# Nanobody variants against a Weissella transcriptional regulator

## The target and the starting design

The target is a transcriptional regulator from Weissella; the chain used here may be only one domain of it. Every structure and every binding outcome on this page is computed by structure prediction, and none has been measured.

Target sequence: MADKLDHILSDYFTGRLDANIKASELVKQFGQAINQRHLDMWLFQSHVIGSVLQLESEQHIKTFRARYGNHDSWDDVAIEASVDKRTCQRWRDSFKNKLKNVL

Starting nanobody (VHH): QVQLVESGGGLVQPRGSLRLSCAASGFISGIKVMSWYRQAPGKEREMVSTILLSTGSTNYSDSVKGRFTISRDNAKNTVYLHMNSLKPEDTAVYYCNASSGGRFPWGQGTQVTVSS

Here is the predicted structure of the unmutated complex.
Amino acid sequence: MADKLDHILSDYFTGRLDANIKASELVKQFGQAINQRHLDMWLFQSHVIGSVLQLESEQHIKTFRARYGNHDSWDDVAIEASVDKRTCQRWRDSFKNKLKNVL
Amino acid sequence: QVQLVESGGGLVQPRGSLRLSCAASGFISGIKVMSWYRQAPGKEREMVSTILLSTGSTNYSDSVKGRFTISRDNAKNTVYLHMNSLKPEDTAVYYCNASSGGRFPWGQGTQVTVSS
């Protein structure tokens, strides 16, 4: 069951979140009106996710990128990480818990 | 290329107040967001508060809402965390963090201890 945080993580790892930020900044740079409330939201989401990811191991980050960026199933993610599926899901749950209190 | 230095930590009694400072130096023109995190012994680092430097918009974790206030002084390239109504569970190392060009530099941290 995908929740709101799963969608935000997908936007982050696919690069859509960064693309939205950059597009808004470019429009603003050329003197055109932008939706500042959306830009603020995207900057906040990008900051929190990026900062918390720096506390994760490289193995955890590869797992989240495979799931949220490449849309791999948890079965395929587990094979790539050489761990069982339940372990990957526990890493996901721990990561999401760090984000839930603020996103 | 961004350096963050925290200061202002110390020992304080319950219900006391403390102000933390985070001074930014180096390539500061690219910093868009600054925040405070904290880490108690044996626990994971958690976000406390965030401020967007362009608009001044702020966010707080539920555990500190109404007690802590983040603010900025753009002339000094410094953000502050004003902590009021302190509790023993606020005891932690407090870290400053920033977003700059896809990078997320951390400070070295400052210890806050709330005695029982």
């Amino acid at each position: 069951m995908a929740d709101k945080l799963d969608h935000i993580l997908s936007d982050y790892f696919t690069g859509r979140l960064d693309a939205n930020i950059k597009a808004s900044e470019l429009v603003k740079q050329f003197g055109q009106a932008i939706n500042q409330r959306h830009l603020d939201m995207w900057l906040f989401q990008s900051h929190v996710i990026g900062s918390v990811l720096q506390l994760e191991s490289e193995q955890h980050i590869k797992t989240f990128r495979a799931r949220y960026g490449n849309h791999d199933s948890w079965d395929d993610v587990a094979i790539e990480a050489s761990v069982d599926k339940r372990t990957c899901q526990r890493w996901r749950d721990s990561f999401k818990n760090k984000l839930k209190n603020v996103l | 290329q961004v350096q963050l230095v925290e200061s202002g930590g110390g020992l304080v009694q319950p219900r006391g107040s403390l102000r933390l400072s985070c001074a930014a130096s180096g390539f500061i023109s690219g910093i868009k967001v600054m925040s405070w995190y904290r880490q108690a012994p044996g626990k994971e680092r958690e976000m406390v508060s965030t401020i967007l430097l362009s608009t001044g918009s702020t966010n707080y974790s539920d555990s500190v809402k109404g007690r802590f206030t983040i603010s900025r002084d753009n002339a000094k390239n410094t953000v502050y965390l004003h902590m009021n109504s302190l509790k023993p569970e606020d005891t932690a190392v407090y870290y400053c963090n920033a977003s700059s060009g896809g990078r997320f530099p951390w400070g070295q941290g400052t210890q806050v201890t709330v005695s029982s």

Residue numbers run sequentially along each chain as shown. The modelled binding site lies on the target's helices, mainly between Asp40 and Leu55, with a second patch around Lys98 to Val102. It is a mixed surface: Leu43, Phe44, Val48, Val52 and Leu55 are greasy, His47, Ser51 and Gln54 are polar, and Asp40 and Lys98 carry opposite charges.

In the starting design, the binder's CDR1 places Lys32 in a salt bridge with target Glu25, and sets Val33 and Ser35 against His47. In CDR2, Thr50 and Asn59 touch Phe44, while Leu52 and Thr55 meet Asp40. In CDR3, Asn97 hydrogen-bonds to Ser51, Ser99 to His47, and Phe104 covers His47, Gly50, Ser51 and Gln54. The framework helps too: Glu44 forms a salt bridge with Lys98, and Arg45 and Trp106 lie against Leu55. This design is the first running best.

## 1. L52R

The first variant carries one substitution, L52R, in the binder's CDR2. Leu52 lies against the target's Asp40. The substitution swaps a compact greasy side chain for a long, positively charged one.

The variant is predicted to bind far worse, so the starting design remains the running best. The model does not place the complex reliably, and no contacts can be read for Arg52. An opposite charge near Asp40 might look attractive, but it probably does not make up for the lost greasy side chain.

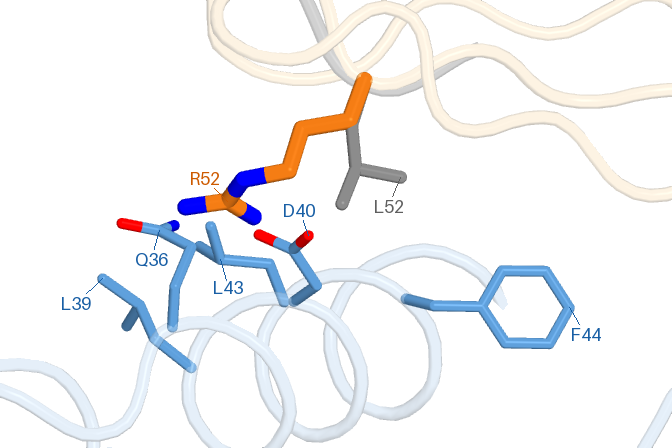
Close-up of L52R laid onto the earlier design's pose, with the old side chain in gray, the new one in orange and target residues including Asp40, Leu43 and Phe44 in blue. Throughout, dashed lines are the polar contacts of just the one model drawn; a bond that most other predictions lack is treated as absent in the text.

## 2. T55S

T55S is also in CDR2. Thr55 hydrogen-bonds to the target's Asp40 and rests against Gln36. Serine keeps the hydroxyl group and drops a methyl.

The modelled interaction gets stronger, and T55S is carried forward in the new running best. Ser55 holds the hydrogen bond to Asp40 but leaves Gln36, while the binder's Leu52 now also reaches Leu43. The smaller side chain may give its neighbor room to settle.

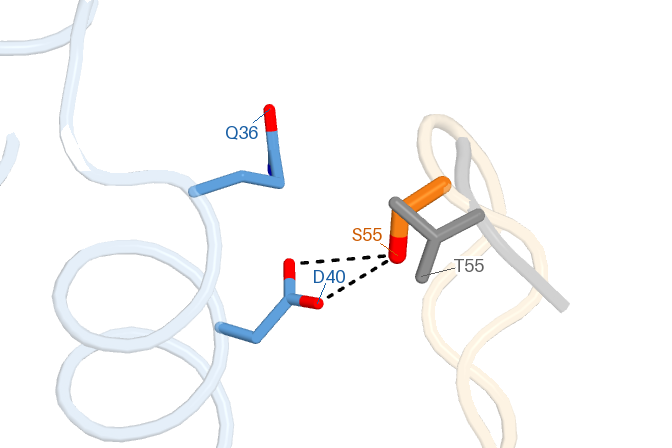
Close-up of T55S, with target residues Gln36 and Asp40.

## 3. V33L + S35T + T50G

This variant changes two CDR1 positions and one in CDR2. Val33 and Ser35 both sit against the target's His47, with Ser35 also hydrogen-bonded to it, and Thr50 touches Phe44.

The combination is predicted to bind worse than the running best, which stays as it was. Leu33 reaches both Phe44 and His47, but Thr35 has no lasting contact and Gly50 only grazes Phe44. Elsewhere, Lys32 loses its salt bridge with Glu25 and Leu52 its contact with Leu43. Glycine's missing side chain may be part of the cost, though the three substitutions cannot be separated.

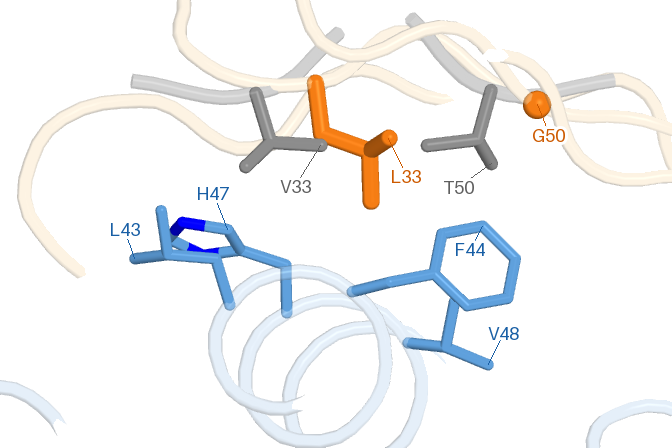
Close-up of V33L and T50G, with target residues Leu43, Phe44, His47 and Val48.

## 4. V33A + F104Y

Here Val33 in CDR1, which rests on the target's His47, becomes the smaller alanine. Phe104 in CDR3, which covers Gly50, Ser51 and Gln54, gains a hydroxyl as tyrosine.

Together the two are expected to help, and both enter the running best. Ala33 still meets His47, and Tyr104 covers the same three residues as before. The visible change is at the binder's framework Tyr37, which now hydrogen-bonds to Ser51 and to the backbone of Val52, and also touches Leu55. Those added bonds may account for the gain, but this variant alone cannot say which substitution brings them.

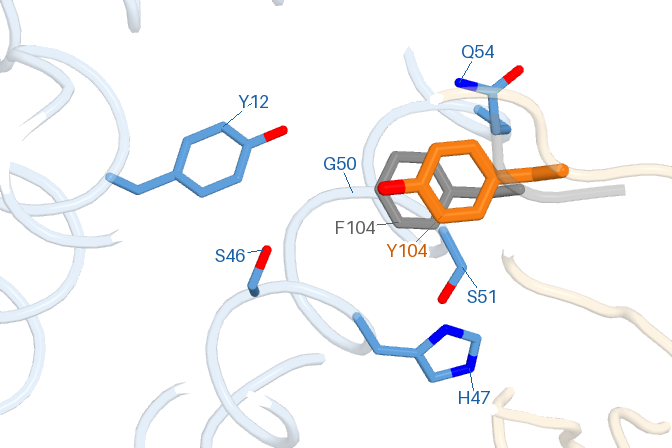
Close-up of F104Y, with target residues including His47, Gly50, Ser51 and Gln54.

## 5. T58A

T58A is in CDR2, at the edge of the interface. Thr58 makes only slight contact with the target's Phe44, and alanine removes its hydroxyl.

The variant is predicted to bind better and becomes the running best. Ala58 touches Phe44 as lightly as threonine does. Tyr37 gains a hydrogen bond to the backbone of Ser51, while Ser35 loses its bond to His47 and Thr50 its contact there. These mixed changes do not clearly explain the gain; a nonpolar side chain may simply suit the neighborhood of an aromatic ring better.

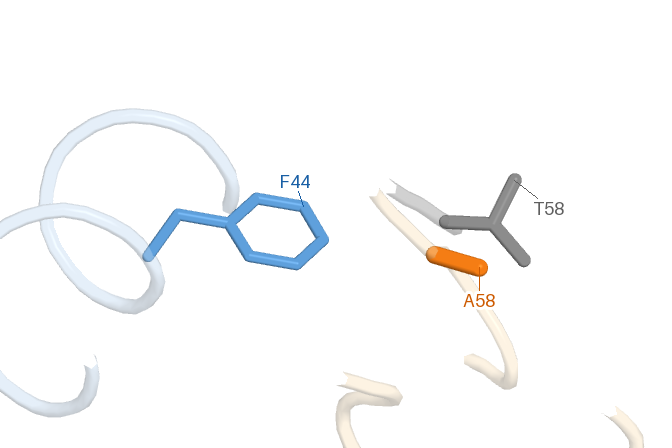
Close-up of T58A, with target residue Phe44.

## 6. L52F + S99G

This variant pairs a CDR2 substitution with one in CDR3. Leu52 now lies against the target's Asp40, Leu43 and Phe44, and Ser99 sits on His47. Phenylalanine is larger but still greasy; glycine has no side chain at all.

The modelled interaction gets much weaker, and neither substitution is kept. Phe52 touches Leu43, Phe44 and His47 but leaves Asp40. Gly99 makes only faint contact with Gly50, Ser51 and Gln54, and Tyr37 loses its hydrogen bonds to Ser51 and the backbone of Val52. Phenylalanine's bulk may disturb the fit, but the share of each substitution stays unknown.

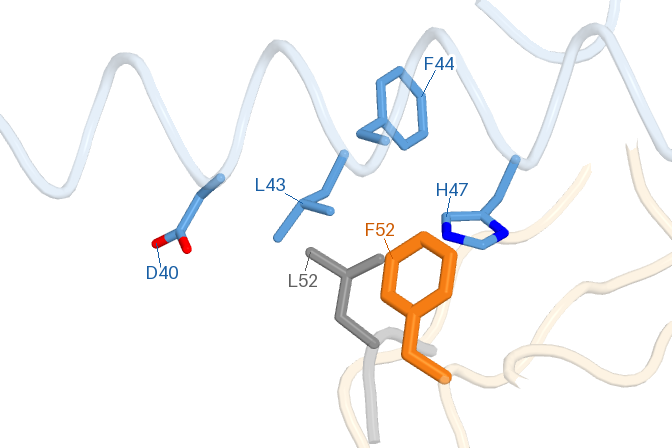
Close-up of L52F, with target residues Asp40, Leu43, Phe44 and His47.

## 7. K32S

K32S shortens a CDR1 side chain. In the running best, Lys32 lies along the target's His47. Serine is small and uncharged.

The substitution is expected to hurt badly, and Lys32 stays. Ser32 has no lasting contact with the target. It is probably too short to replace what the long lysine chain covers.

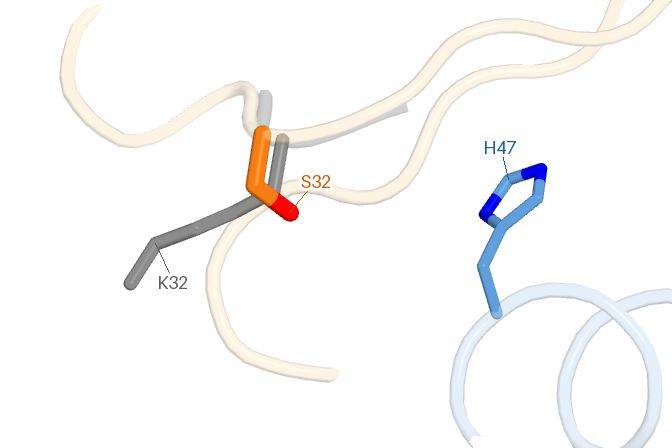
Close-up of K32S, with target residue His47.

## 8. S99R

S99R tests a long, charged side chain in CDR3, where Ser99 rests on the target's His47.

The variant is predicted to bind worse than the running best, which is unchanged. Arg99 only skims Ser46 and His47, even though Ser35 regains a hydrogen bond to His47 and Trp106 touches Gln54. The likely reason is size: arginine appears too large to settle where serine sits.

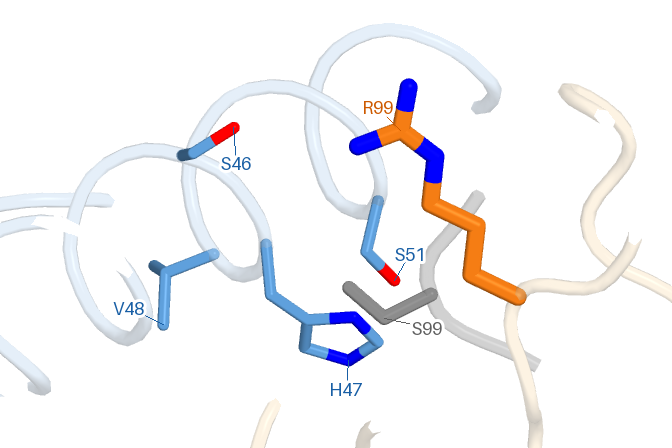
Close-up of S99R, with target residues Ser46, His47, Val48 and Ser51.

## 9. G30S + M34V + R103E

Three substitutions arrive together. Gly30 and Met34, both in CDR1, have no lasting contact with the target. Arg103 in CDR3 does: it forms a salt bridge with Glu58 and hydrogen-bonds to the backbone of Gln54 and Glu56. R103E reverses its charge.

The variant is predicted to bind better, and all three substitutions join the running best. None of the new residues holds a lasting target contact, so Arg103's bonds are simply gone. The one recorded gain is Thr50 touching Val48. The contacts do not explain the improvement, and no single substitution can be credited.

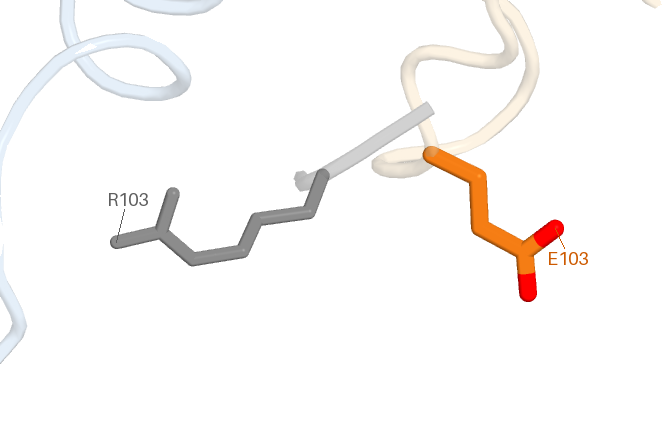
Close-up of R103E with the old binder laid onto the new pose; no target residue is close enough to be drawn.

## 10. S99Y + Y104H

Both substitutions are in CDR3. Ser99 touches and hydrogen-bonds to the target's His47, while Tyr104 covers Gly50, Ser51 and Gln54.

The pair is predicted to bind worse, and the running best keeps Ser99 and Tyr104. The new residues are well occupied: Tyr99 touches Leu43, Ser46 and His47 and hydrogen-bonds to Ser46, and His104 hydrogen-bonds to His47 and Ser51. But the whole pose shifts, and Tyr37 loses its bonds to Ser51. Tyrosine's bulk at position 99 may drive the shift, though Y104H could contribute.

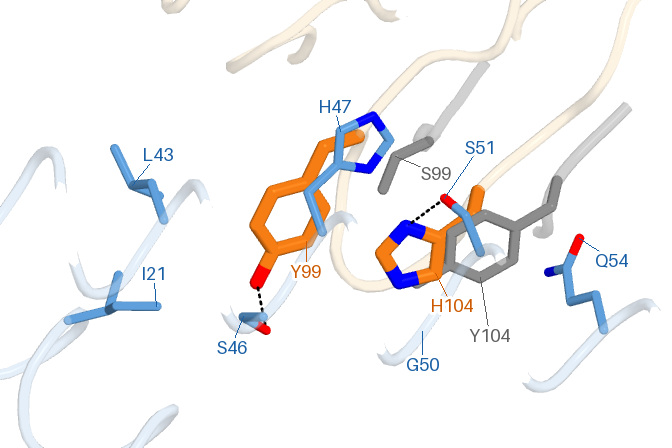
Close-up of S99Y and Y104H, with target residues including Leu43, Ser46, His47 and Ser51.

## 11. K32T + L52E + S57D

This variant removes a positive charge from CDR1 and adds two negative ones in CDR2. Lys32 lies on the target's His47; Leu52 meets Asp40, Leu43 and Phe44; Ser57 hydrogen-bonds to Asp40 and touches Phe44.

The combination is expected to hurt severely, and nothing is carried forward. The model gives no dependable placement, so the new contacts are unknown. Bringing two acidic side chains toward Asp40 probably causes repulsion, but the three effects cannot be told apart.

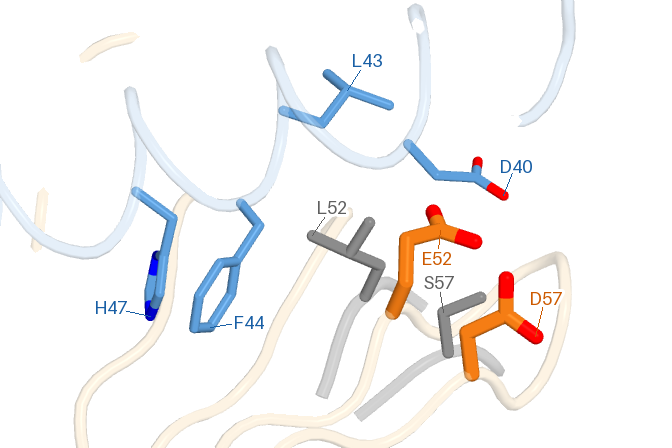
Close-up of L52E and S57D, with target residues Asp40, Leu43, Phe44 and His47.

## 12. Y104F

Y104F returns this CDR3 position to the starting residue within the current running best. Tyr104 covers the target's Gly50, Ser51 and Gln54, and the substitution removes only its hydroxyl.

Predicted binding is essentially unchanged, and the running best keeps Tyr104. Phe104 covers the same three residues. The aromatic ring therefore seems to do the work here, with the hydroxyl adding little. This also hints that V33A matters more than F104Y in the fourth variant, though the surrounding sequence has changed since.

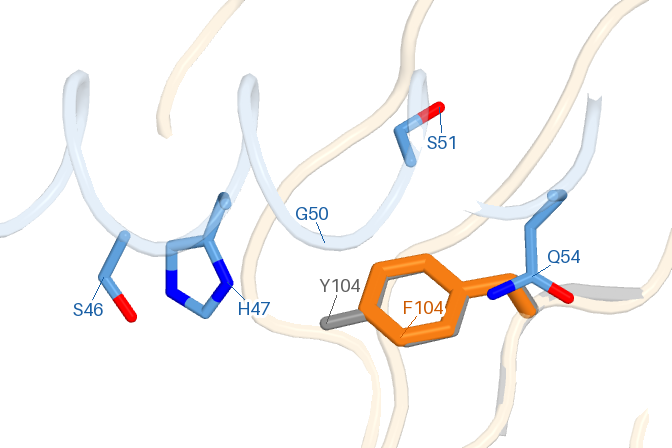
Close-up of Y104F, with target residues including Gly50, Ser51 and Gln54.

## 13. L52I

L52I is the mildest swap at this CDR2 position: isoleucine is as greasy as leucine and the same size, but branches differently. Leu52 rests on the target's Asp40, Leu43 and Phe44.

Even so, the modelled interaction gets much weaker, and Leu52 stays. Ile52 keeps Leu43 and Phe44 but loses Asp40, while Lys32 comes away from His47 and Tyr37 drops its bond to the backbone of Ser51. Since size and greasiness barely change, the shape of the side chain is the likely cause.

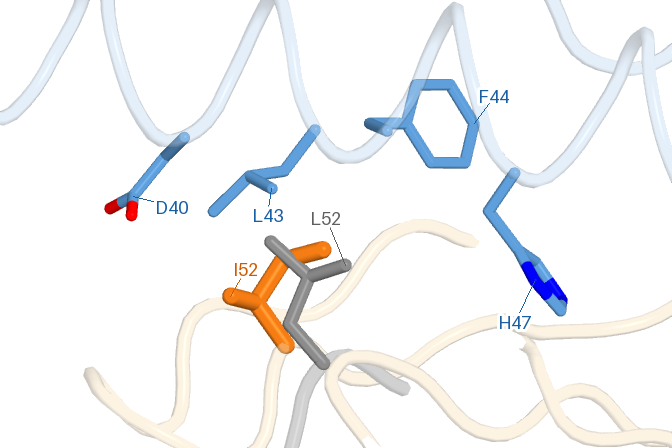
Close-up of L52I, with target residues Asp40, Leu43, Phe44 and His47.

## 14. S57D

S57D appears here by itself. Ser57, in CDR2, hydrogen-bonds to the target's Asp40 and touches Phe44; aspartate brings a negative charge.

The variant is predicted to bind far worse, leaving the running best in place. Asp57 sits close to Asp40, and two negative charges side by side should repel. Ser35 regains its contacts with His47, but Lys32 loses its own, and Tyr37 gives up its bonds to Ser51.

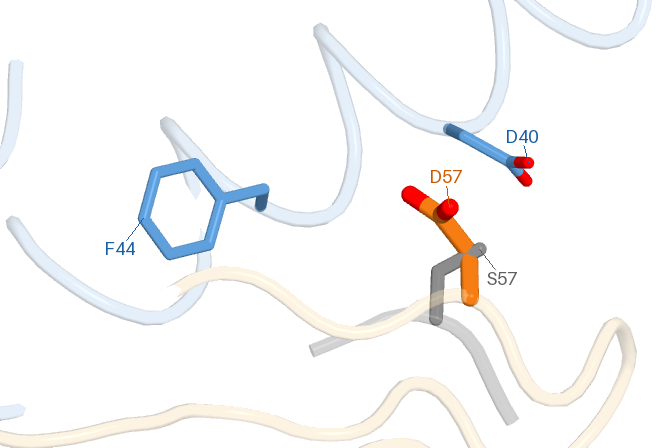
Close-up of S57D, with target residues Asp40 and Phe44.

## 15. N59Y

N59Y puts a large aromatic side chain in place of a small polar one in CDR2. Asn59 sits against the target's Phe44.

The substitution is expected to hurt greatly, so Asn59 remains. Tyr59 still touches Phe44, yet Lys32 leaves His47 and Tyr37 loses its bonds to Ser51. The added bulk may upset the fit around it, since the direct contact survives.

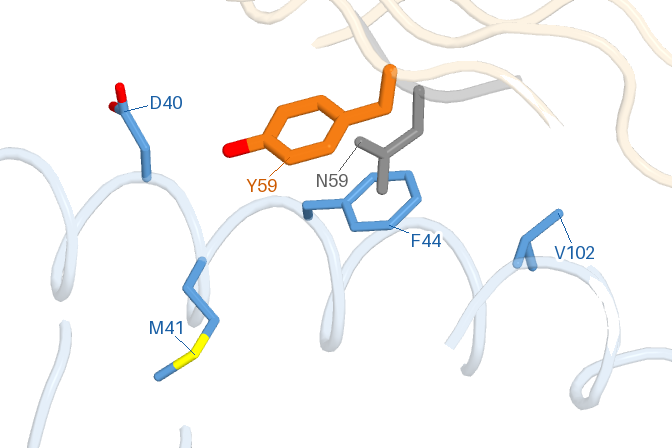
Close-up of N59Y, with target residues Asp40, Met41, Phe44 and Val102.

## 16. L52Y

L52Y offers an aromatic ring with a hydroxyl at CDR2 position 52, where leucine touches the target's Asp40, Leu43 and Phe44.

The variant is predicted to bind far worse, and Leu52 is retained. The model settles on no trustworthy arrangement, so Tyr52's contacts cannot be described. The ring is probably too large for the space leucine fills.

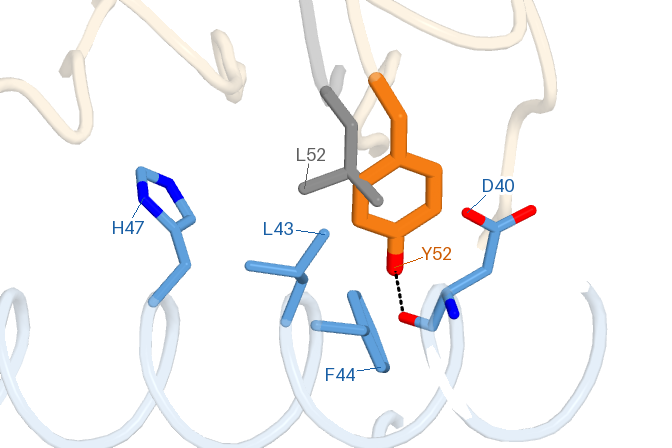
Close-up of L52Y, with target residues Asp40, Leu43, Phe44 and His47.

## 17. A58F + N97R + Y104R

This variant enlarges CDR2 position 58 and puts two arginines in CDR3. Ala58 barely meets the target's Phe44, Asn97 hydrogen-bonds to Ser51, and Tyr104 covers Gly50, Ser51 and Gln54.

The modelled interaction gets much weaker, and the running best is kept. Yet the arginines look busy: Arg97 hydrogen-bonds to Gln54 and the backbone of Ser51, and Arg104 bonds to Ser51 while covering the same residues as tyrosine. Phe58 still only grazes Phe44. Lys32 and Tyr37 lose contacts seen in the running best. Two added positive charges may be unwelcome here, but the substitutions are not separated.

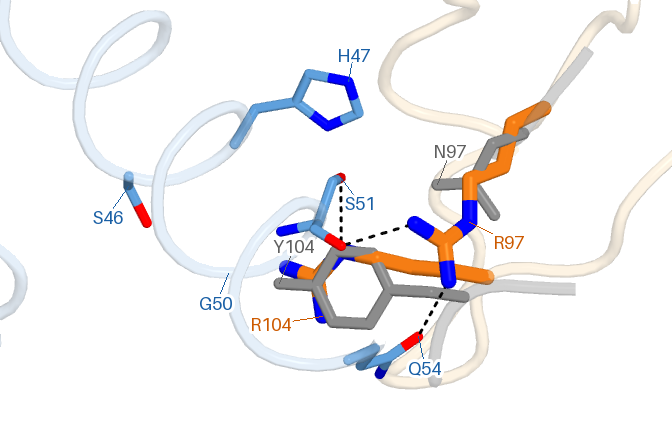
Close-up of N97R and Y104R, with target residues including His47, Ser51 and Gln54.

## The final design

The overall best is the variant from section 9. It combines G30S, V33A, M34V, T55S, T58A, R103E and F104Y, and is predicted to bind far better than the starting design.

Final nanobody: QVQLVESGGGLVQPRGSLRLSCAASGFISSIKAVSWYRQAPGKEREMVSTILLSSGSANYSDSVKGRFTISRDNAKNTVYLHMNSLKPEDTAVYYCNASSGGEYPWGQGTQVTVSS

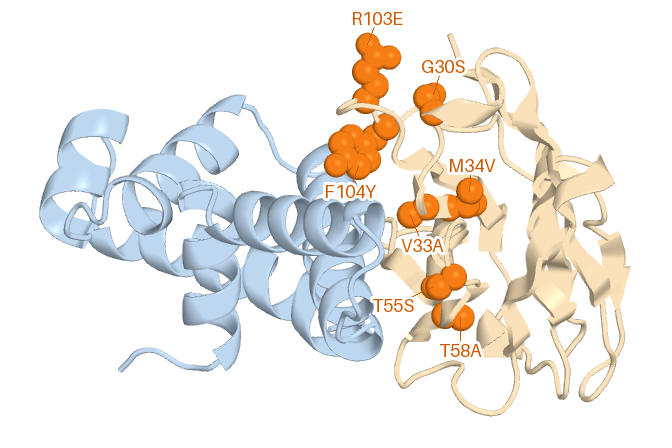
The whole final complex, with the target in pale blue, the binder in pale orange and the side chains that differ from the start as orange spheres.

## What this target wants from a binder

The predictions favor a closely fitted CDR2. Position 52 wants leucine, set against Asp40, Leu43 and Phe44: arginine, isoleucine and tyrosine each cost a great deal alone, and phenylalanine and glutamate fail in combinations. Around it, small side chains do best. Serine at 55 and 57 bonds to Asp40, and added negative charge should be avoided there, as S57D shows. Alanine is favored at 58, and asparagine over tyrosine at 59.

In CDR1, position 32 favors lysine, whose length lets it cover His47; whether its charge also matters is untested. Alanine at 33 is compatible with the best design, but its benefit is never isolated.

In CDR3, position 99 favors small, polar serine beside His47. Arginine hurts there alone, while glycine and tyrosine are tried only in company. Position 104 wants an aromatic ring over Gly50, Ser51 and Gln54, and phenylalanine and tyrosine serve equally well. Asparagine at 97 bonds to Ser51 and is best left alone, though the evidence against arginine is bundled with other changes. The salt bridge from Arg103 appears dispensable, with the same caution.

The framework contributes Tyr37, bonded to Ser51 and the backbone of Val52, and Glu44, paired with Lys98. Neither is varied here, so keeping them is the cautious choice. More contacts do not guarantee a better prediction: several weaker variants gain hydrogen bonds while losing the arrangement around Lys32 and Tyr37.